The binder covered a surface of dihydrolipoamide acyltransferase from Desulfobacterales made up of an exposed β-strand, a neighboring helix and a loop near the N-terminus. All structures and binding effects described here were computed, and none was tested by experiment.

Target sequence: MKKIDLSGLKIGMENTLRIIVSKENSAEAVGYIGMPVLGTPHLVGVMETTCIFVHEFLPENYLTVGVANSMKHLSASPIGATIVSKSRLTAIEGRKLTYHIEVHDSVEKVAEGTHTRFIVDSRDFFENLERKKHKLGLT

Starting minibinder, 69 residues: GFYARIPIREEDGYVYIIAEFYRKTDDGDEEFQSYEQRLSKDDPDFSKQVFAILRFFFRAFDPFLRRNQ

The binder's fourth strand paired with the target's strand, Ser34 and Glu36 forming backbone hydrogen bonds with target Arg18 and Thr16. Alongside them, binder Gln33 and Tyr35 rested against target Leu17, and Gln37 hydrogen-bonded to target Asn15. The binder's helix set Phe56 against target Ile52, Phe53 and Glu56, while its Arg55 and Arg59 formed salt bridges with that glutamate.

The first trial combined the binder mutations Y35N and F56H and was predicted to impair binding severely. Both replaced a large aromatic side chain at the interface with a smaller, more polar one, probably less suited to the target's leucine, isoleucine and phenylalanine. The variant could not be placed reliably on the target, and the starting design remained the reference, the best design so far.

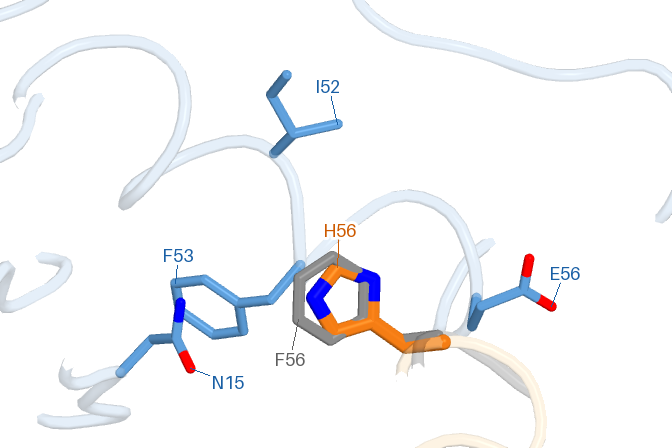
F56H beside target Asn15, Ile52, Phe53 and Glu56, with the old side chain in gray, the new in orange and target residues in blue. Dashes in these pictures mark polar contacts in a single prediction; the text follows the consensus of the predictions, so the two can differ.

Trial 2 paired I18T with Y35N, a combination predicted to impair binding. Binder Ile18, on the third strand, had no persistent contact with the target, whereas Tyr35 covered target Leu17. Losing that cover was a plausible cause, although no dependable complex emerged to show it.

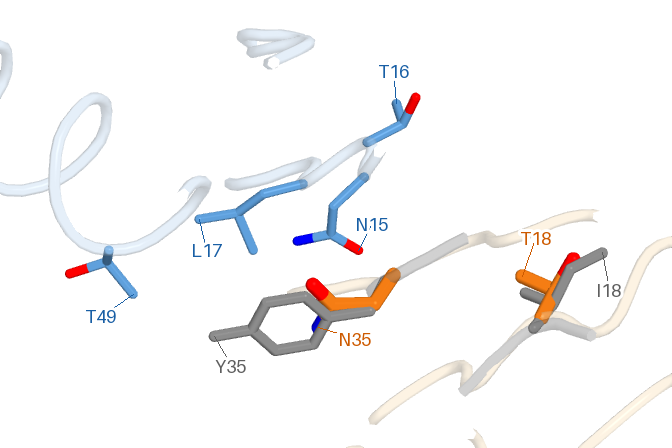
Y35N and I18T with target Asn15, Thr16, Leu17 and Thr49.

In trial 3, E31V and Y35N were predicted to impair binding. Binder Glu31, on the pairing strand, had only grazed target Ile20. Valine might suit such a nonpolar neighbor, but the binder's position became uncertain, and any benefit was outweighed.

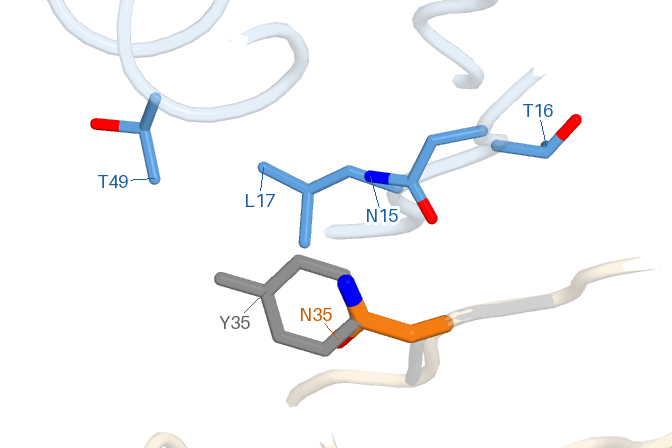
Y35N near target Asn15, Thr16, Leu17 and Thr49.

For Y35N with R38K, in trial 4, the prediction was again impaired binding. Binder Arg38 had lain at the margin of target Glu14, and lysine preserved its charge. The new contacts could not be established, but so conservative a partner mutation pointed suspicion toward the loss of the tyrosine.

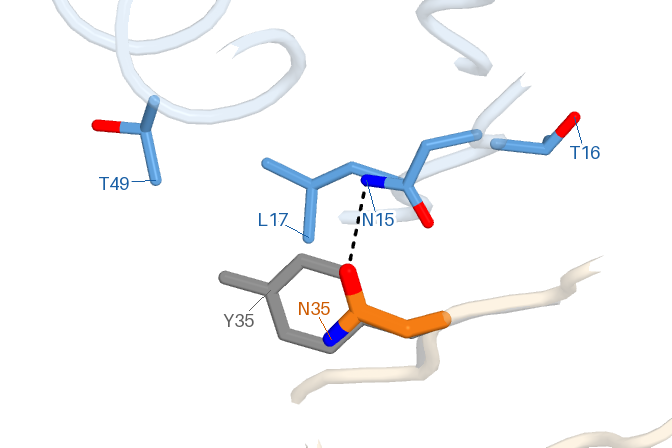
Y35N opposite the target strand from Asn15 to Leu17.

Trial 5 introduced Q49R and A60M into the binder's helix and was predicted to improve binding. Like the glutamine before it, Arg49 hydrogen-bonded to the backbone of target Gly8 and lay against Phe57, but it also packed against target Gly8 and Lys10, despite the lysine's like charge. Met60 reached target Ile52, which alanine had not. The longer side chains probably buried more surface, though their contributions could not be separated. This design became the reference.

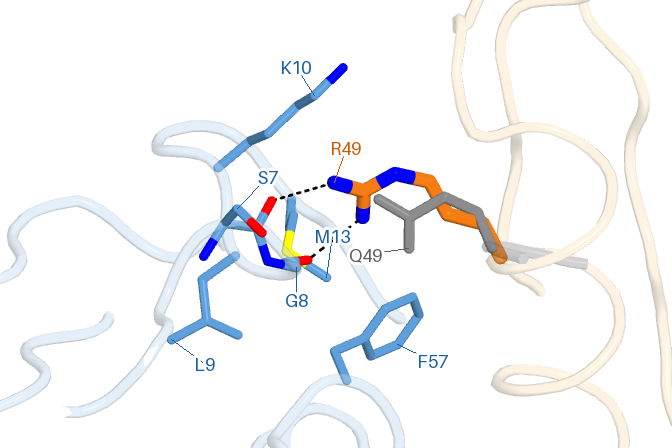
Q49R among target Gly8, Lys10, Met13 and Phe57.

A large impairment of binding was predicted for E31V with F56H in trial 6. Binder Glu31 had made only glancing contact with target Ile20, while Phe56 had sat against the target helix. With no trustworthy placement of the variant, a poor match between polar histidine and that largely nonpolar patch remained an inference.

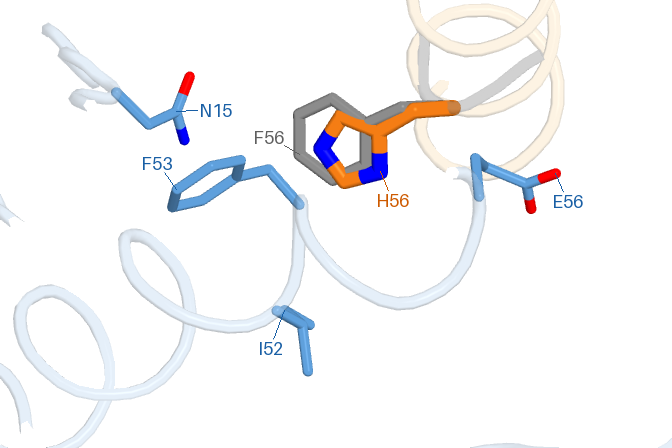
F56H facing target Ile52, Phe53 and Glu56.

Trial 7 applied Y35N and F56H to the current reference and was predicted to impair binding greatly. The rings that had covered target Leu17, Ile52 and Phe53 were replaced, and no well-defined complex resulted. Binder Arg49 and Met60 evidently could not compensate.

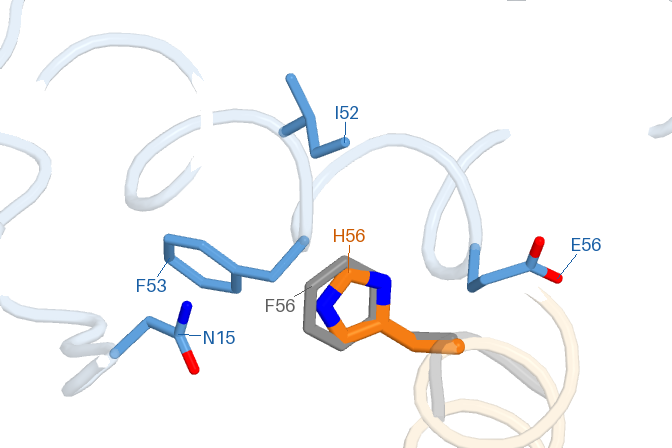
F56H with target Asn15, Ile52, Phe53 and Glu56.

I8V and F56H, combined in trial 8, were predicted to impair binding sharply. Binder Ile8 lay on the second strand without a lasting target contact, and valine shortened it by just one carbon. The bound arrangement was unresolved, but removing Phe56 from the target helix seemed the likelier cause.

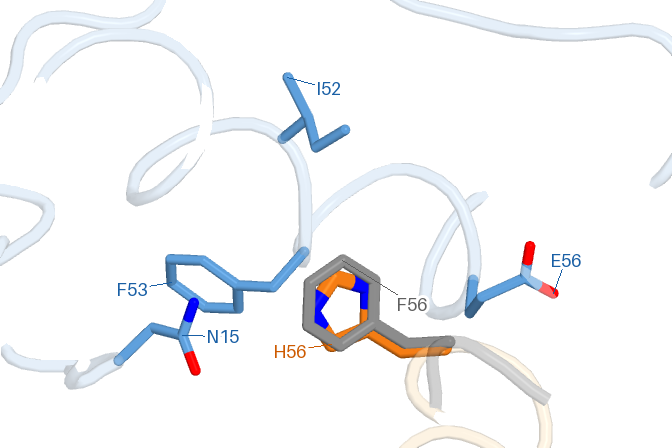
F56H next to target Ile52, Phe53 and Glu56.

Trial 9 brought in F32M and P63A, which were predicted to improve binding. Binder Met32, like the phenylalanine, only brushed target Arg18, Ile19 and Ile20, and position 63 engaged the target neither before nor after. Binder Gln33 even lost its contact with target Leu17, so the contacts did not explain the gain. Alanine may have steadied the helix, since proline lacks the amide hydrogen used in helical hydrogen bonds. Both mutations were carried forward.

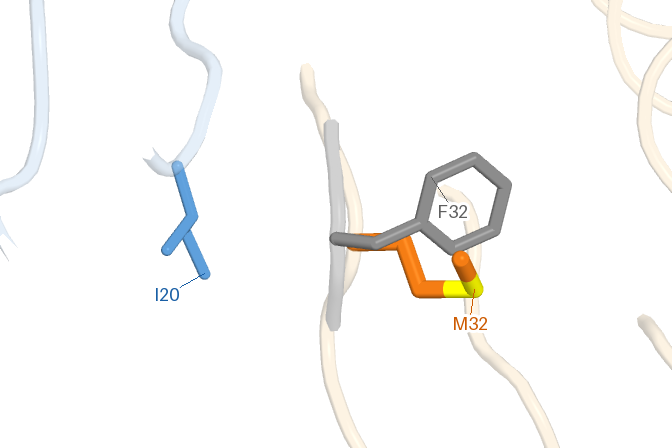
F32M beside target Ile20.

In trial 10, E36N with R49W was predicted to impair binding. Binder Asn36 kept the backbone pairing with target Thr16 but, being neutral, lost the salt bridge that Glu36 made to target Arg18 in the reference. Trp49 lay against target Gly8 and Phe57 without arginine's hydrogen bond to the Gly8 backbone. These losses apparently outweighed gains elsewhere, including salt bridges from binder Glu31 and Arg38 to target Arg18 and Glu14.

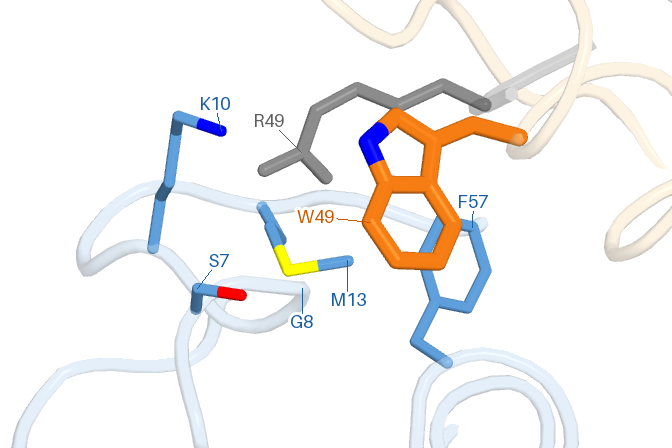
R49W among target Gly8, Lys10, Met13 and Phe57.

Q33E and Y35D followed in trial 11, with binding predicted to be heavily impaired. Binder Gln33 had rested on target Ile19, and Tyr35 on Leu17. Carboxylates are costly to strip of water beside such hydrophobic side chains, which may explain why no convincing complex was obtained.

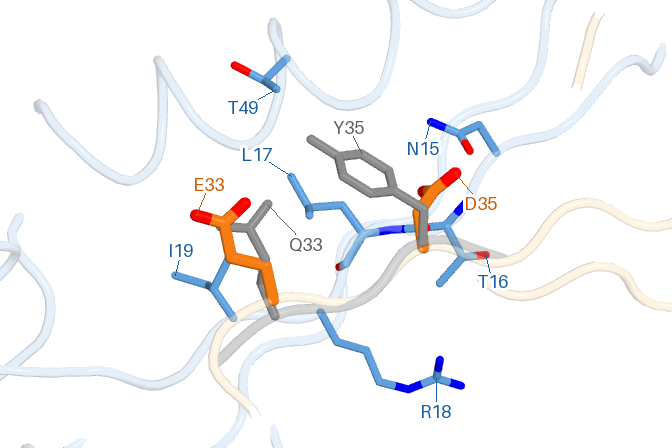
Y35D and Q33E, laid onto the earlier design's pose, near target Leu17, Arg18 and Ile19.

Trial 12, with E36D and R49V, was predicted to impair binding severely. Binder Asp36 retained the backbone bond and packed against target Thr16, but lost the salt bridge to Arg18, presumably for lack of reach. Val49 still touched target Phe57 but could not hydrogen-bond to Gly8. The same polar links had vanished in trial 10, although neither trial showed which mattered more.

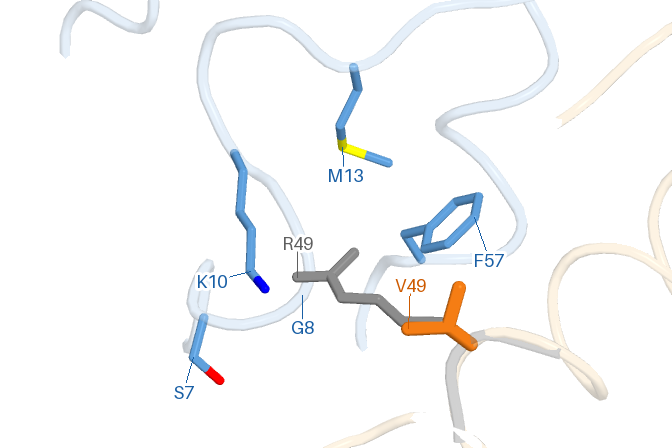
R49V with target Gly8, Lys10, Met13 and Phe57.

Y22V and E30K, in trial 13, were predicted to improve binding. Neither position, on the binder's third and fourth strands respectively, held a stable target contact before or after. Elsewhere, binder Gln33 regained target Leu17, and Arg59 acquired a hydrogen bond to the backbone of target Ile52 and contact with His55, while binder Arg55 lost its salt bridge to target Glu56. The benefit therefore seemed indirect, perhaps a small change in how the binder sat. This variant became the reference.

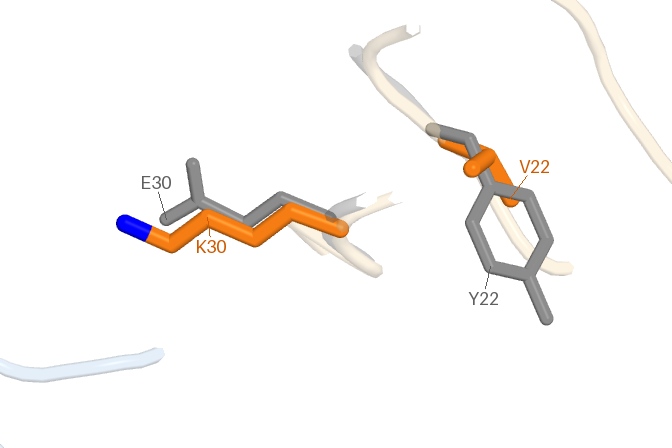
Y22V and E30K, with no target residue close enough to be drawn.

Trial 14 returned to Y35N and F56H, and the pair was predicted to impair binding greatly. In the reference, binder Tyr35 still covered target Leu17, and Phe56 touched target Asn15 as well as the helix. Without these two residues, the binder had no clearly defined position.

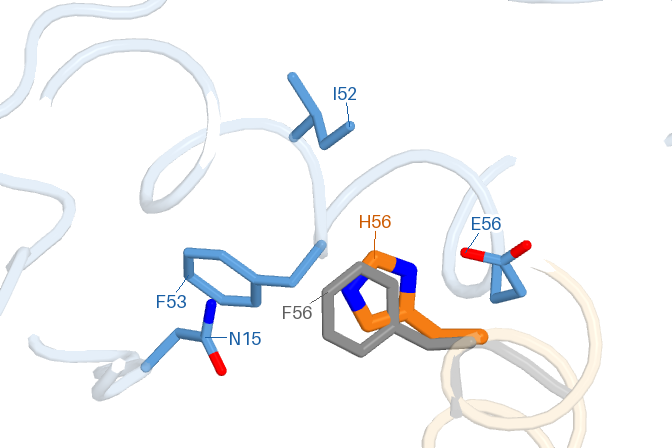
F56H, laid onto the earlier design's pose, with target Asn15, Ile52, Phe53 and Glu56.

For E31L and Y35I, in trial 15, a large impairment of binding was predicted. Binder Glu31 had skimmed target Ile20 and Tyr35 had lain on Leu17, but the replacements could not be located with confidence. Because isoleucine is itself nonpolar, the result suggested that position 35 needed the reach or flat shape of a ring, although E31L may have contributed.

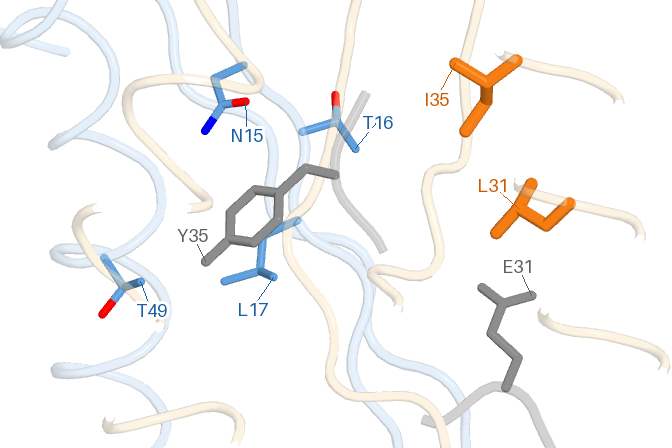
Y35I and E31L, laid onto the earlier design's pose, near target Asn15, Thr16 and Leu17.

Trial 16 combined T25S and F56H and was predicted to impair binding strongly. Binder position 25, in a loop, stayed clear of the interface. His56 kept contact with target Ile52, Phe53 and Glu56 but lost Asn15, and binder Arg55 recovered its salt bridge to Glu56. Occupying the site was apparently insufficient, probably because histidine gains less from burial than phenylalanine.

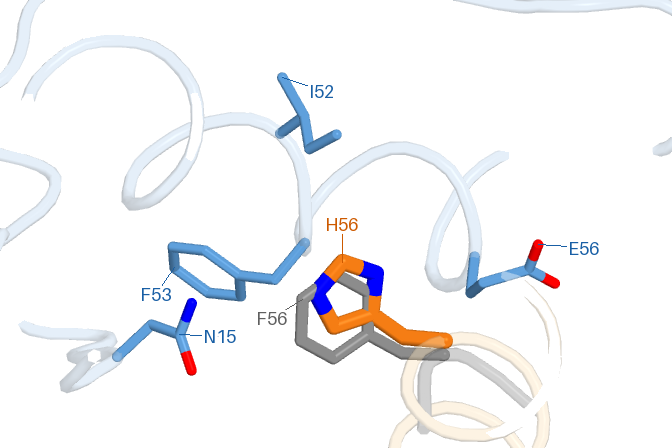
F56H amid target Asn15, Ile52, Phe53 and Glu56.

With Y35N and F61Y, trial 17 gave a prediction of severely impaired binding. Binder Phe61, in the helix, had no regular target contact, so an added hydroxyl might have affected the binder's own packing. The modeled complex was unreliable, but uncovering target Leu17 again offered the simpler explanation.

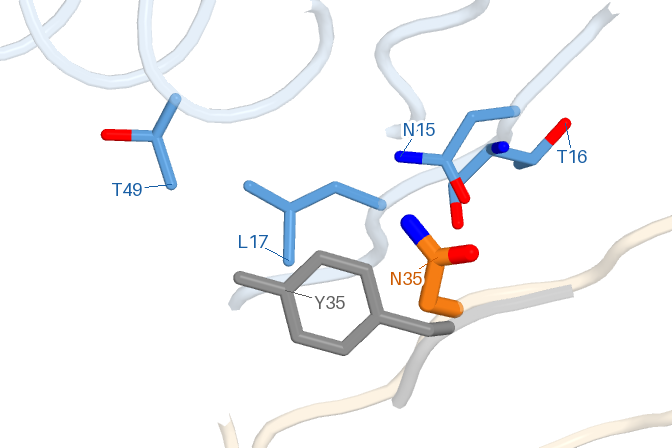
Y35N, laid onto the earlier design's pose, with target Asn15, Thr16, Leu17 and Thr49.

In trial 18, R38K and F56H were predicted to impair binding greatly. Binder Lys38 did not maintain the salt bridge that Arg38 now made with target Glu14, and His56 again lost target Asn15. Hydrogen bonds from binder Gln37 and Arg59 to target Asn15 and Ile52 also disappeared, suggesting a wider loosening that a restored salt bridge from binder Arg55 did not offset.

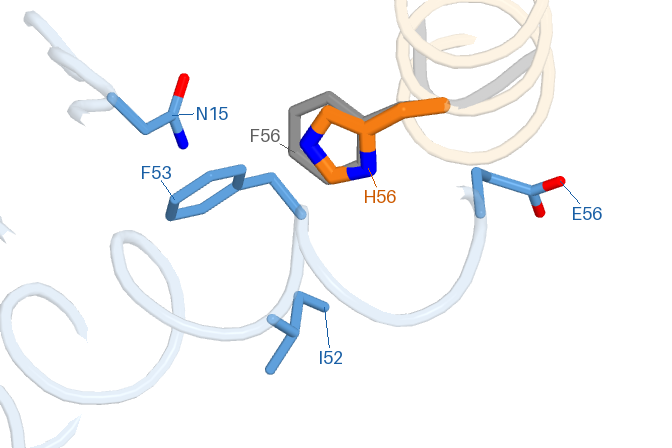
F56H alongside target Asn15, Ile52, Phe53 and Glu56.

Trial 19 paired Y35N with F51A and was predicted to impair binding sharply. Binder Asn35 only skirted target Asn15, Thr16 and Leu17, consistent with its being too short to replace the ring. Position 51 made no sustained target contact, but removing its bulk may have unsettled the binder's helix. There, Arg59 shifted from target Ile52 and His55 toward Glu56, with which binder Arg55 also paired again.

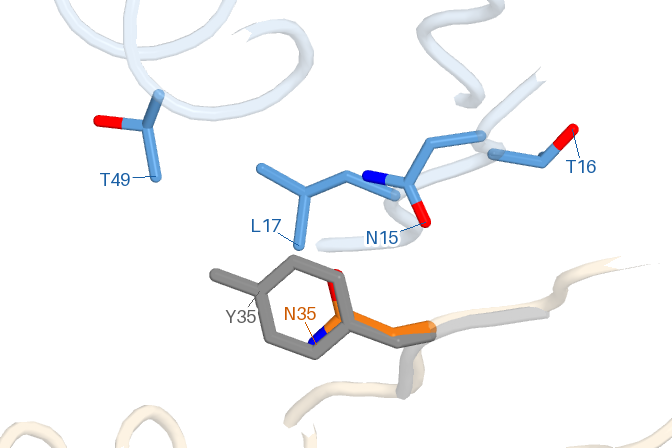
Y35N beside target Asn15, Thr16, Leu17 and Thr49.

The best design overall came from trial 13. It carried Y22V, E30K, F32M, Q49R, A60M and P63A, had a confidently modeled interface, and was predicted to bind far better than the starting design.

Final sequence: GFYARIPIREEDGYVYIIAEFVRKTDDGDKEMQSYEQRLSKDDPDFSKRVFAILRFFFRMFDAFLRRNQ

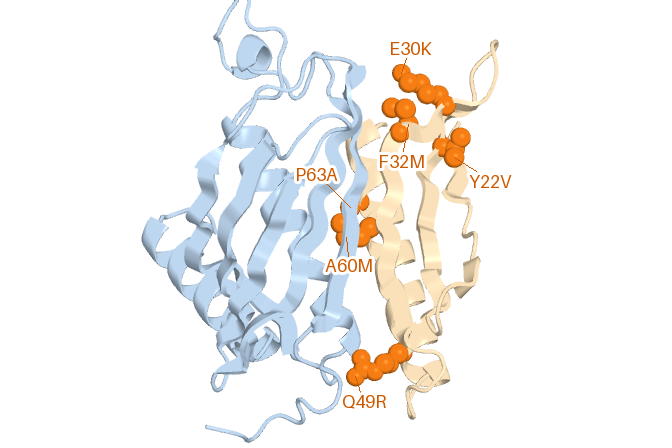
The final complex, with the target in pale blue, the binder in pale orange and side chains that differ from the start as orange spheres.

Taken together, the predictions favored a binder that paired its backbone with target Thr16 and Arg18 and supplied large aromatic side chains, Tyr35 for target Leu17 and Phe56 for target Ile52 and Phe53. Around this core they favored long side chains: Arg49 reaching the backbone of target Gly8, Met60 on target Ile52, and Arg38 and Arg59 meeting target Glu14 and Glu56. Glutamate was retained at binder position 36, although its salt bridge to target Arg18 was not a feature of the final model. The changes to avoid were asparagine, aspartate or isoleucine at binder position 35, histidine at 56, and substitutions that removed the polar side-chain links of 36 and 49 together. Mutations outside the main contacts could also improve predicted binding, but because every trial changed two residues, each single-position preference remained an inference.